# Mutating a minibinder against an NTF2 family protein

The target is a nuclear transport factor 2 (NTF2) family protein from a Solirubrobacterales bacterium.

Target sequence: MPTNIDMVRRIYSDGLFDDDVEGLLALVDPGIEFVNPAEAVESGVRRGPAAIRAAVRSARESFAWSRHELGGLFGGGDRVVAVVTFRARGHGSGAELSQEEAHTWTFREGRILRFEWGRDLPSALAAAGLTTADGAPDNRSDAAEGPASER

Starting binder, our first template: VEPLLRLALLYNFGKTPEQVDILSMERVGNVVVVIVRIDGKRFEIVLTIDPDDPKKNRVKVRKLPPQ

In silico complex, binder last:
Amino acid sequence: MPTNIDMVRRIYSDGLFDDDVEGLLALVDPGIEFVNPAEAVESGVRRGPAAIRAAVRSARESFAWSRHELGGLFGGGDRVVAVVTFRARGHGSGAELSQEEAHTWTFREGRILRFEWGRDLPSALAAAGLTTADGAPDNRSDAAEGPASER
Amino acid sequence: VEPLLRLALLYNFGKTPEQVDILSMERVGNVVVVIVRIDGKRFEIVLTIDPDDPKKNRVKVRKLPPQ
């Protein structure tokens, strides 16, 4: 069976998050929770696959294009923290942005039970009970493949 | 600046600039700091503009303490 880290790597590398929400939903527990950061305007938890589908579709339609680019993975037990760069281009204006963020994926029995969106890596690692020592072995080998990494 | 702020608000909050209170906007060099109020909460949005490469424009968002 693939590890939880392998599953999260696939979510980003196969474009499930950005381009194939049904493929993403095939990996989730029916009790999936999509959690906004504690600092968000809405301390909202979206529950269940239908709510996730709606949220992902709405976000995709909001931009001319968007991508979540994986920068690194940290894992221990049932938790995986991903370093992610969100990139998007706006409709009409052609403006582009880049925003670094951390995503926390929680697993139960090989399925995704919880996704949490956070704004900084140290806070996400601390909340997950992880440190930088829990980095995936190949985090350092990915430096030349996409956006600059902190190597 | 306004197109980048629009994207930042849309991504982070699902809002347009017209849906929030922009309390201040100050630019120093390539950095623009915007303070907004959304649903009674204040946020700092830092836009870092790369004049040579729009793919390097960066956004950071932080919730501010209550006043």

All structures and binding changes here are computed predictions, not measurements.

## Mutant 1: p.Leu10Asn/p.Arg58Gln

Were the binder to take on p.Leu10Asn/p.Arg58Gln, the predicted result would be weaker binding. Leu10, in the binder's first helix, rests against target Ser62 and Phe63, while polar Asn finds no lasting partner. Binder position 58, in strand 4, only grazes target Ser98 either way. Losing the hydrophobic contact is the likelier cause, though the mutations are not separated.

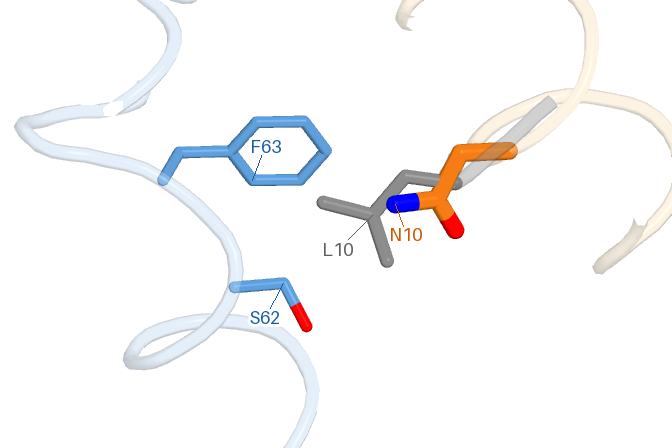
p.Leu10Asn beside target Ser62 and Phe63, with the old side chain gray, the new one orange and target residues blue. Only one of the repeated predictions is pictured each time, with dashes for its possible hydrogen bonds; some don't hold up in repeat predictions, and the text doesn't count them.

## Mutant 2: p.Leu7Phe/p.Phe43Lys

With p.Leu7Phe/p.Phe43Lys, the binder is expected to bind far less tightly. In the template, helix residue Leu7 nestles among target Phe63, Gly90, Ala95, Glu96 and Leu97, and Phe43 in strand 3 covers target Val41. The mutant has no reliable binding arrangement, so this pair alone cannot tell us which mutation is responsible.

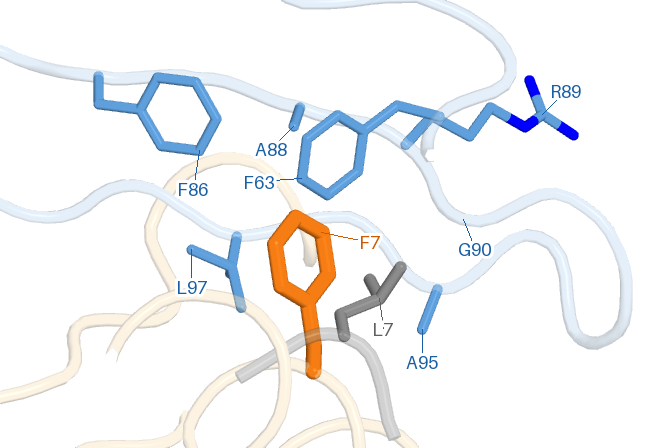
p.Leu7Phe among target Phe63, Ala88, Gly90, Ala95 and Leu97.

## Mutant 3: p.Asn12Leu

If I had to sum up the prediction for p.Asn12Leu in a word, it'd be neutral. Binder Asn12, on the first helix, hydrogen-bonds to target Gln99; Leu cannot, and merely brushes target Arg119. Some packing disappears elsewhere, while binder Lys55 gains a backbone hydrogen bond to target Ser98. The Gln99 bond looks dispensable, but Asn12 stays.

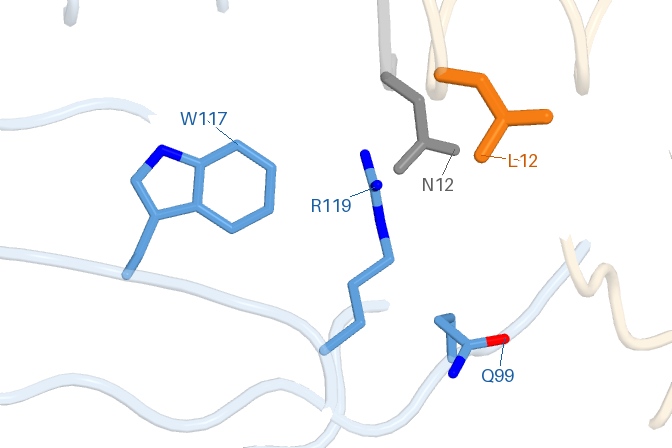
p.Asn12Leu near target Gln99, Trp117 and Arg119.

## Mutant 4: p.Leu7Phe/p.Lys41Met

For p.Leu7Phe/p.Lys41Met, the computed call is much worse. Binder Lys41, in strand 3, hardly reaches target Ala40 and Val41, and again the mutant cannot be placed with confidence. Suspicion falls on Phe7, which it shares with mutant 2.

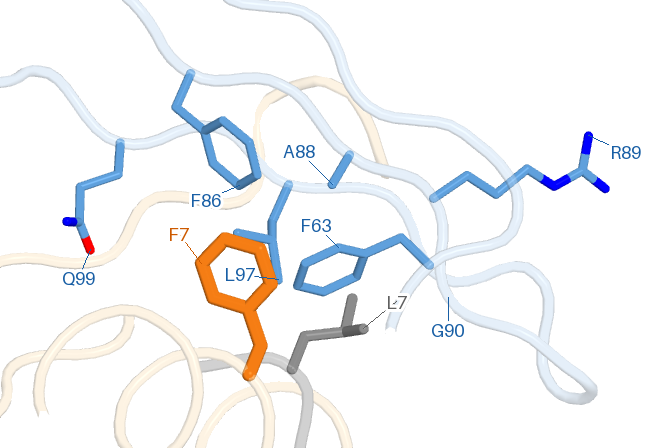
p.Leu7Phe with target Phe63, Phe86, Gly90, Leu97 and Gln99.

## Mutant 5: p.Tyr11Phe/p.Val59Ile

Following p.Tyr11Phe/p.Val59Ile, predicted binding is sharply reduced. Binder Tyr11 lies against target Phe63, Phe86, Gln99 and Glu101 and hydrogen-bonds to His68 and Glu101. Phe lacks the hydroxyl for those bonds. Ile adds bulk in strand 4, where Val59 touches target Leu97 and pairs backbones with Ser98. No dependable pose emerges, and either mutation could be the reason.

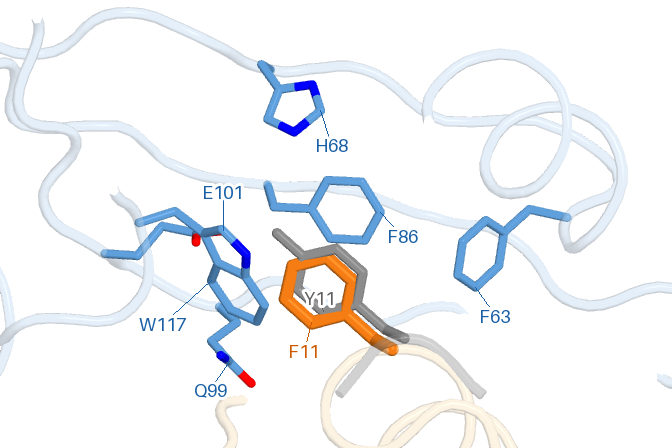
p.Tyr11Phe facing target Phe63, His68, Phe86, Gln99 and Glu101.

## Mutant 6: p.Pro3Leu

Modelled binding after p.Pro3Leu: reduced. Pro3, near the start of the binder's helix, touches target Ser93. The mutant docks differently, with Leu3 against target Phe63, Gly90, Ala95, Glu96 and Leu97, exactly the site Leu7 fills in the template. A leucine one turn earlier may compete for that pocket and pull the helix out of register.

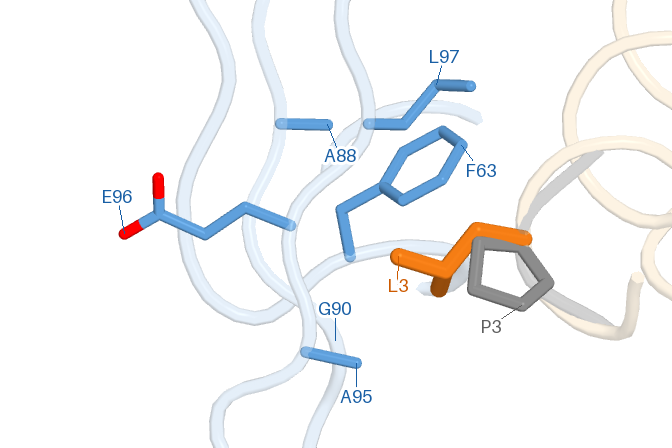
p.Pro3Leu near target Phe63, Gly90, Ala95 and Leu97, with the old binder laid onto the new pose.

## Mutant 7: p.Leu7Phe

Were the binder to take on p.Leu7Phe alone, we would expect a large loss of binding. No trustworthy pose is found, so this mutation is enough to account for mutants 2 and 4. The pocket between target Phe63, Gly90 and Leu97 probably fits a branched aliphatic side chain but cannot hold a rigid ring.

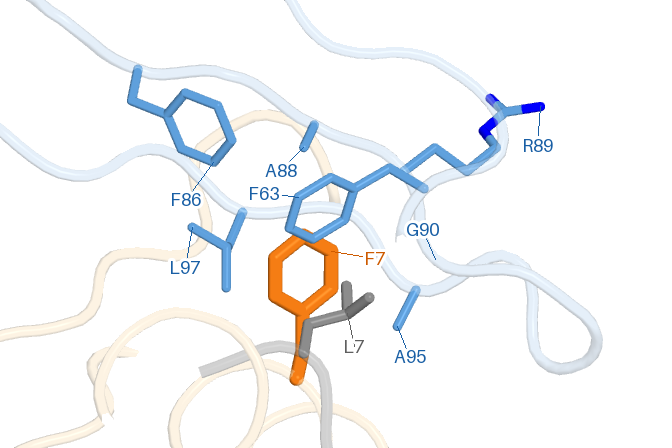
p.Leu7Phe among target Phe63, Phe86, Gly90, Ala95 and Leu97.

## Mutant 8: p.Leu7Tyr

With p.Leu7Tyr, the binder is expected to bind less tightly. It adopts another pose, in which Tyr7 meets target Phe86, Leu97, Gln99, Glu101 and Trp117 and hydrogen-bonds to Glu101. That is roughly Tyr11's territory in the template. The leucine pocket again seems to refuse a ring, though the hydroxyl may help this one settle elsewhere.

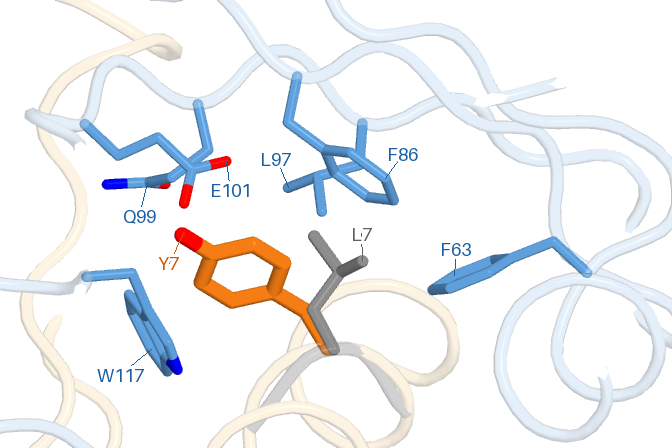
p.Leu7Tyr near target Phe86, Leu97, Glu101 and Trp117, with the old binder laid onto the new pose.

## Mutant 9: p.Tyr11Arg

In a word, the prediction for p.Tyr11Arg is better. Binder Arg11 gives up tyrosine's contacts with target Phe63, His68 and Gln99, but lies along Phe86 and Trp117 and forms a salt bridge with Glu101. An acid beside aromatic rings plausibly suits arginine, whose long stem and flat, positive tip can serve both. This mutant becomes the template.

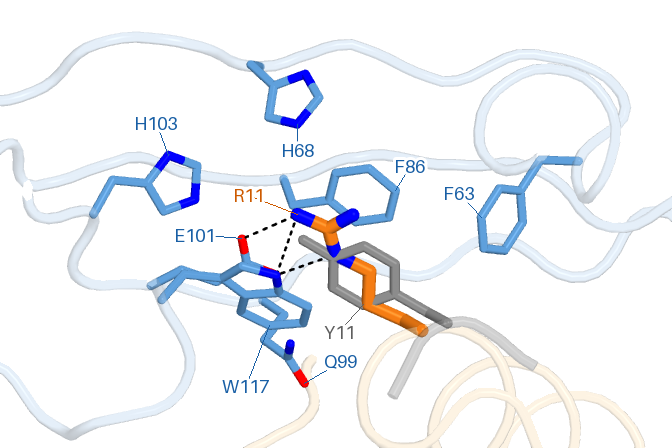
p.Tyr11Arg facing target His68, Phe86, Glu101 and Trp117.

## Mutant 10: p.Leu4Phe/p.Lys63Arg

For p.Leu4Phe/p.Lys63Arg, the computed call is better. On the binder's helix, Leu4 touches target Leu97, whereas Phe4 leans on Ala95. In strand 4, Arg63 loosens the contact Lys63 has with target Glu39. Binder Lys55 and Asn57 also gain backbone-to-backbone hydrogen bonds with target Glu96, so improved strand pairing may explain the gain. Neither mutation can claim it alone, and both enter the template.

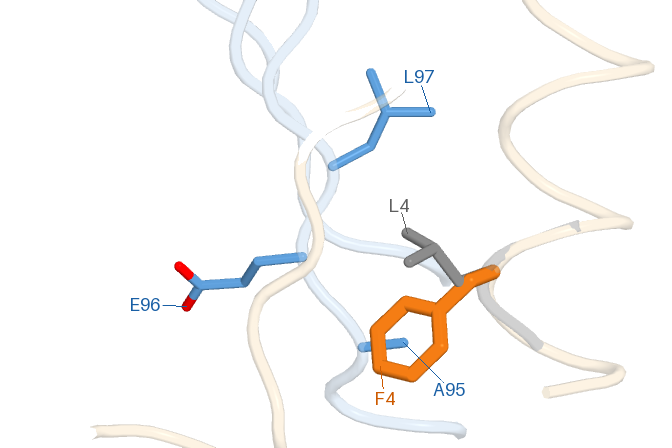
p.Leu4Phe beside target Ala95, Glu96 and Leu97.

## Mutant 11: p.Pro3Glu

Following p.Pro3Glu, predicted binding is greatly reduced. Binder Pro3 now only skims target Ser93 and Ala95. Glu3 presses against Ser93, and binder Lys55 and Asn57 lose their backbone pairing with target Glu96. A longer, charged side chain may disturb how this end of the binder sits.

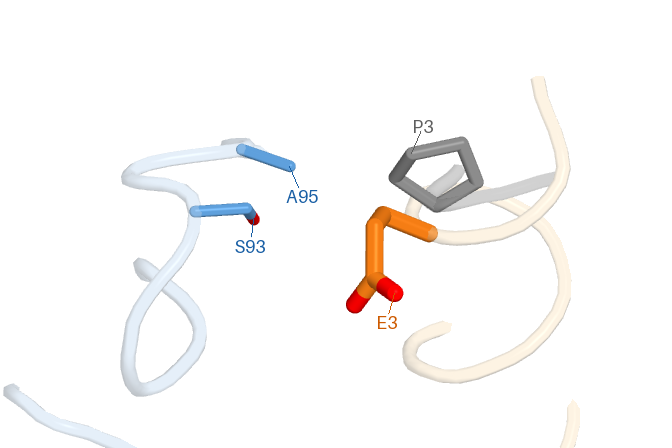
p.Pro3Glu next to target Ser93 and Ala95.

## Mutant 12: p.Lys55Thr

Modelled binding after p.Lys55Thr: reduced. Lys55, in the loop before the binder's strand 4, pairs backbones with target Glu96. Thr55 simply rests against it, Asn57 loses its pairing with Glu96 too, and Phe4 moves from target Ala95 to Leu97. Threonine's branch close to the backbone may disfavor the loop shape those bonds need.

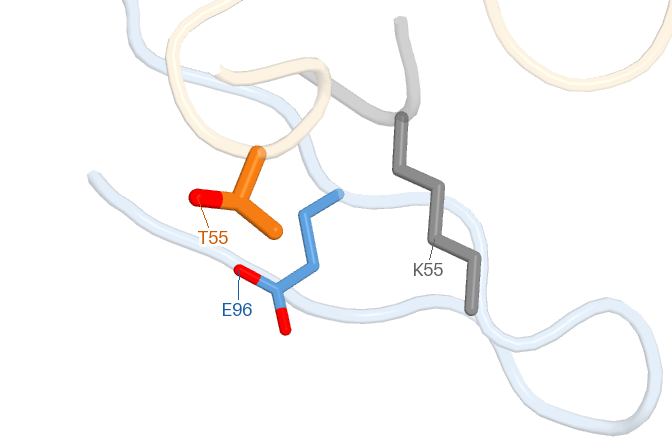
p.Lys55Thr beside target Glu96, with the old binder laid onto the new pose.

## Mutant 13: p.Pro3Asp

Were the binder to take on p.Pro3Asp, the predicted result would be weaker binding, a smaller drop than with Glu. Asp3 also sits against target Ser93. Binder Lys55 loses its bond to target Glu96, Phe43 leaves Glu39, and Phe4 slides from Ala95 to Leu97. Since Leu and both acids fare worse, proline's compact rigidity may be what matters.

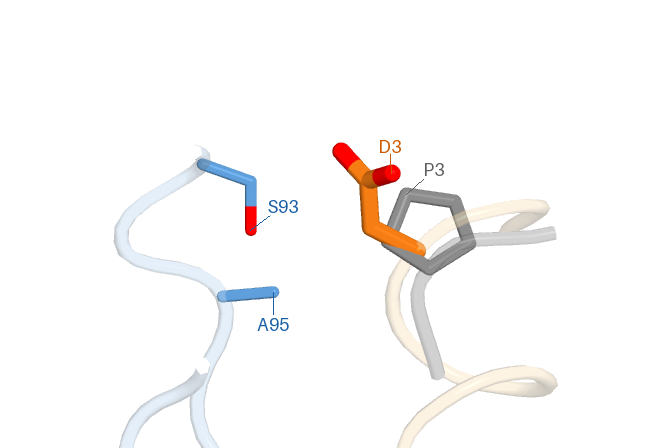
p.Pro3Asp next to target Ser93 and Ala95.

## Mutant 14: p.Asn57Ala

With p.Asn57Ala, the binder is expected to bind more tightly. This strand 4 position pairs backbones with target Glu96 and Ser98 before and after, so the contacts don't explain the gain. Perhaps Ala spares the cost of burying an amide. The template takes on Ala57.

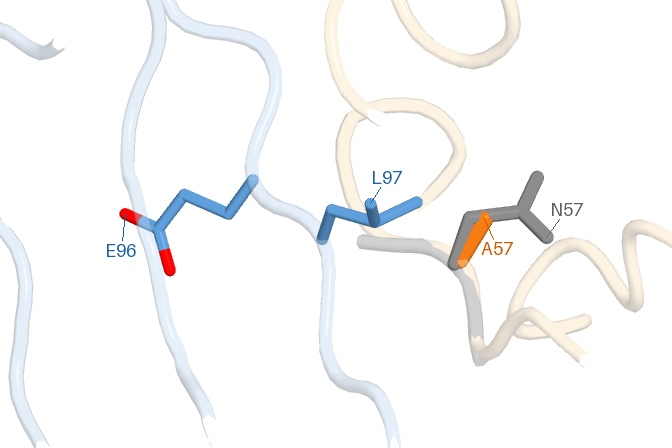
p.Asn57Ala alongside target Glu96 and Leu97.

## Mutant 15: p.Gln19Asp

My one-word summary of the prediction for p.Gln19Asp is neutral. Neither side chain in this binder loop holds on to the target. Binder Asp39 loses touch with target Val41, at no apparent cost. The template keeps Gln19.

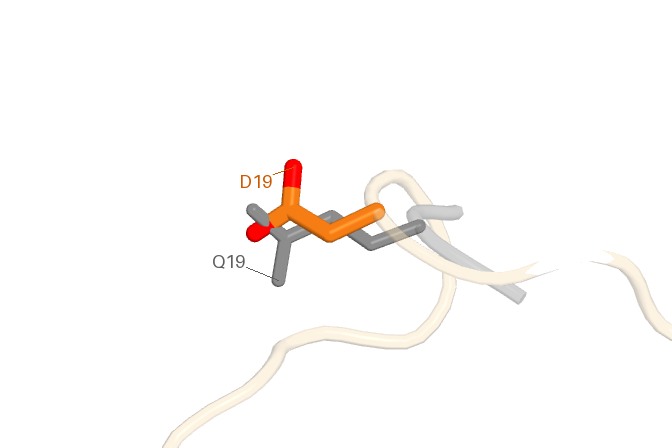
p.Gln19Asp, with no target residue close enough to be drawn.

## Mutant 16: p.Arg11Tyr

For the reversion p.Arg11Tyr, the computed call is worse. In this template, binder Arg11 hydrogen-bonds to target His68 as well as contacting Phe86, Trp117 and Glu101. Tyr recovers its original contacts, including hydrogen bonds to His68 and Glu101, but forfeits Trp117 and the salt bridge. Arginine's advantage thus holds in a second background.

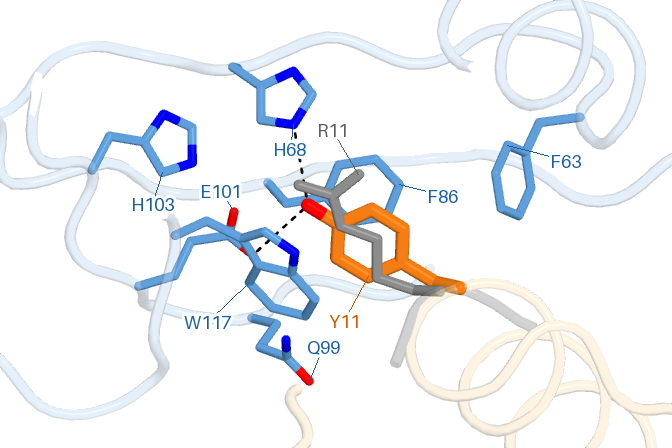
p.Arg11Tyr facing target His68, Phe86, Glu101 and Trp117.

## Mutant 17: p.Phe13Gly

Following p.Phe13Gly, predicted binding is essentially unaltered. Phe13, on the binder's first helix, by now only brushes target Ala40 and Val41, and Gly is just as marginal near Val41 and Glu42. Small rearrangements may compensate: binder Asn12 reaches Val41 as Asp39 leaves it, Phe43 meets Ala40, and Arg63 hydrogen-bonds to the target's Ala38 backbone. Phe13 stays.

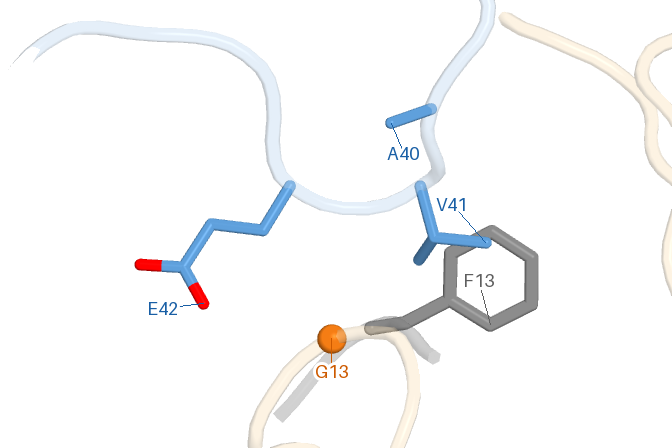
p.Phe13Gly near target Ala40, Val41 and Glu42.

## Mutant 18: p.Arg62Phe

Modelled binding after p.Arg62Phe: about the same. Neither Arg nor Phe at this position in the binder's strand 4 makes a persistent target contact, which probably explains why so different a side chain matters so little. The template keeps Arg62.

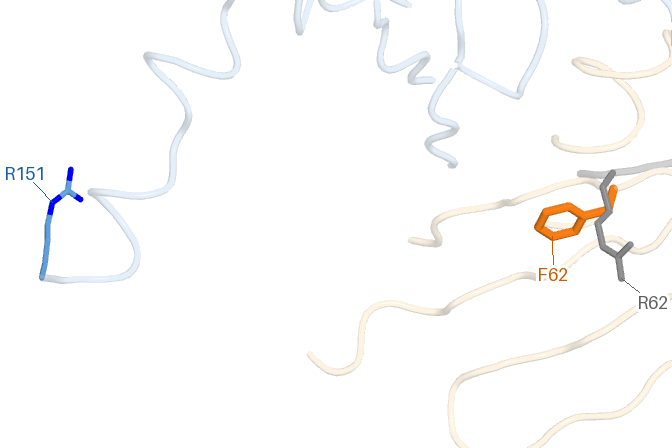
p.Arg62Phe with target Arg151.

## What this target wants

The best design is mutant 14, which carries p.Leu4Phe/p.Tyr11Arg/p.Asn57Ala/p.Lys63Arg. It has a confidently modelled interface and is predicted to bind far better than the starting binder.

Final sequence: VEPFLRLALLRNFGKTPEQVDILSMERVGNVVVVIVRIDGKRFEIVLTIDPDDPKKARVKVRRLPPQ

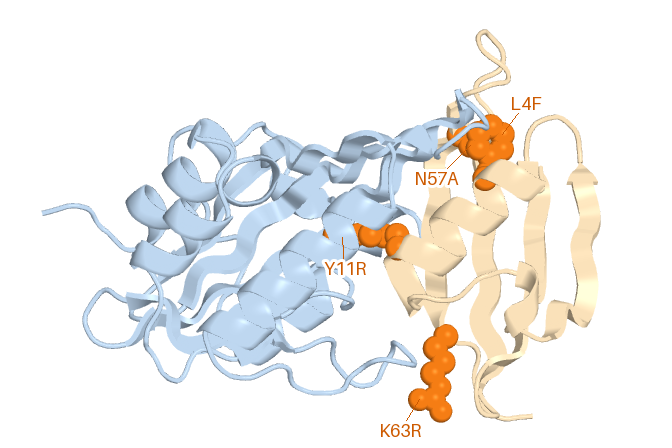
The whole final complex, with the target pale blue, the binder pale orange and side chains that differ from the start as orange spheres.

The predictions favor an interface carried by a helix and a strand. On the binder's helix, they favor Leu7 in the pocket formed by target Phe63, Gly90, Ala95 and Leu97, and Arg11 against target Phe86 and Trp117, bonded to Glu101 and His68. A hydrophobic residue at binder position 10 probably helps by covering target Ser62 and Phe63.

Along the strand and the loop leading into it, they favor backbone pairing from binder Lys55, Ala57 and Val59 to target Glu96 and Ser98, with a small side chain at 57. Phe4 and Arg63 are supported only as a pair. Binder positions 12, 13, 19 and 62 tolerate the substitutions tried.

The predictions disfavor aromatic rings at binder position 7, threonine at 55, and leucine or an acid in place of Pro3.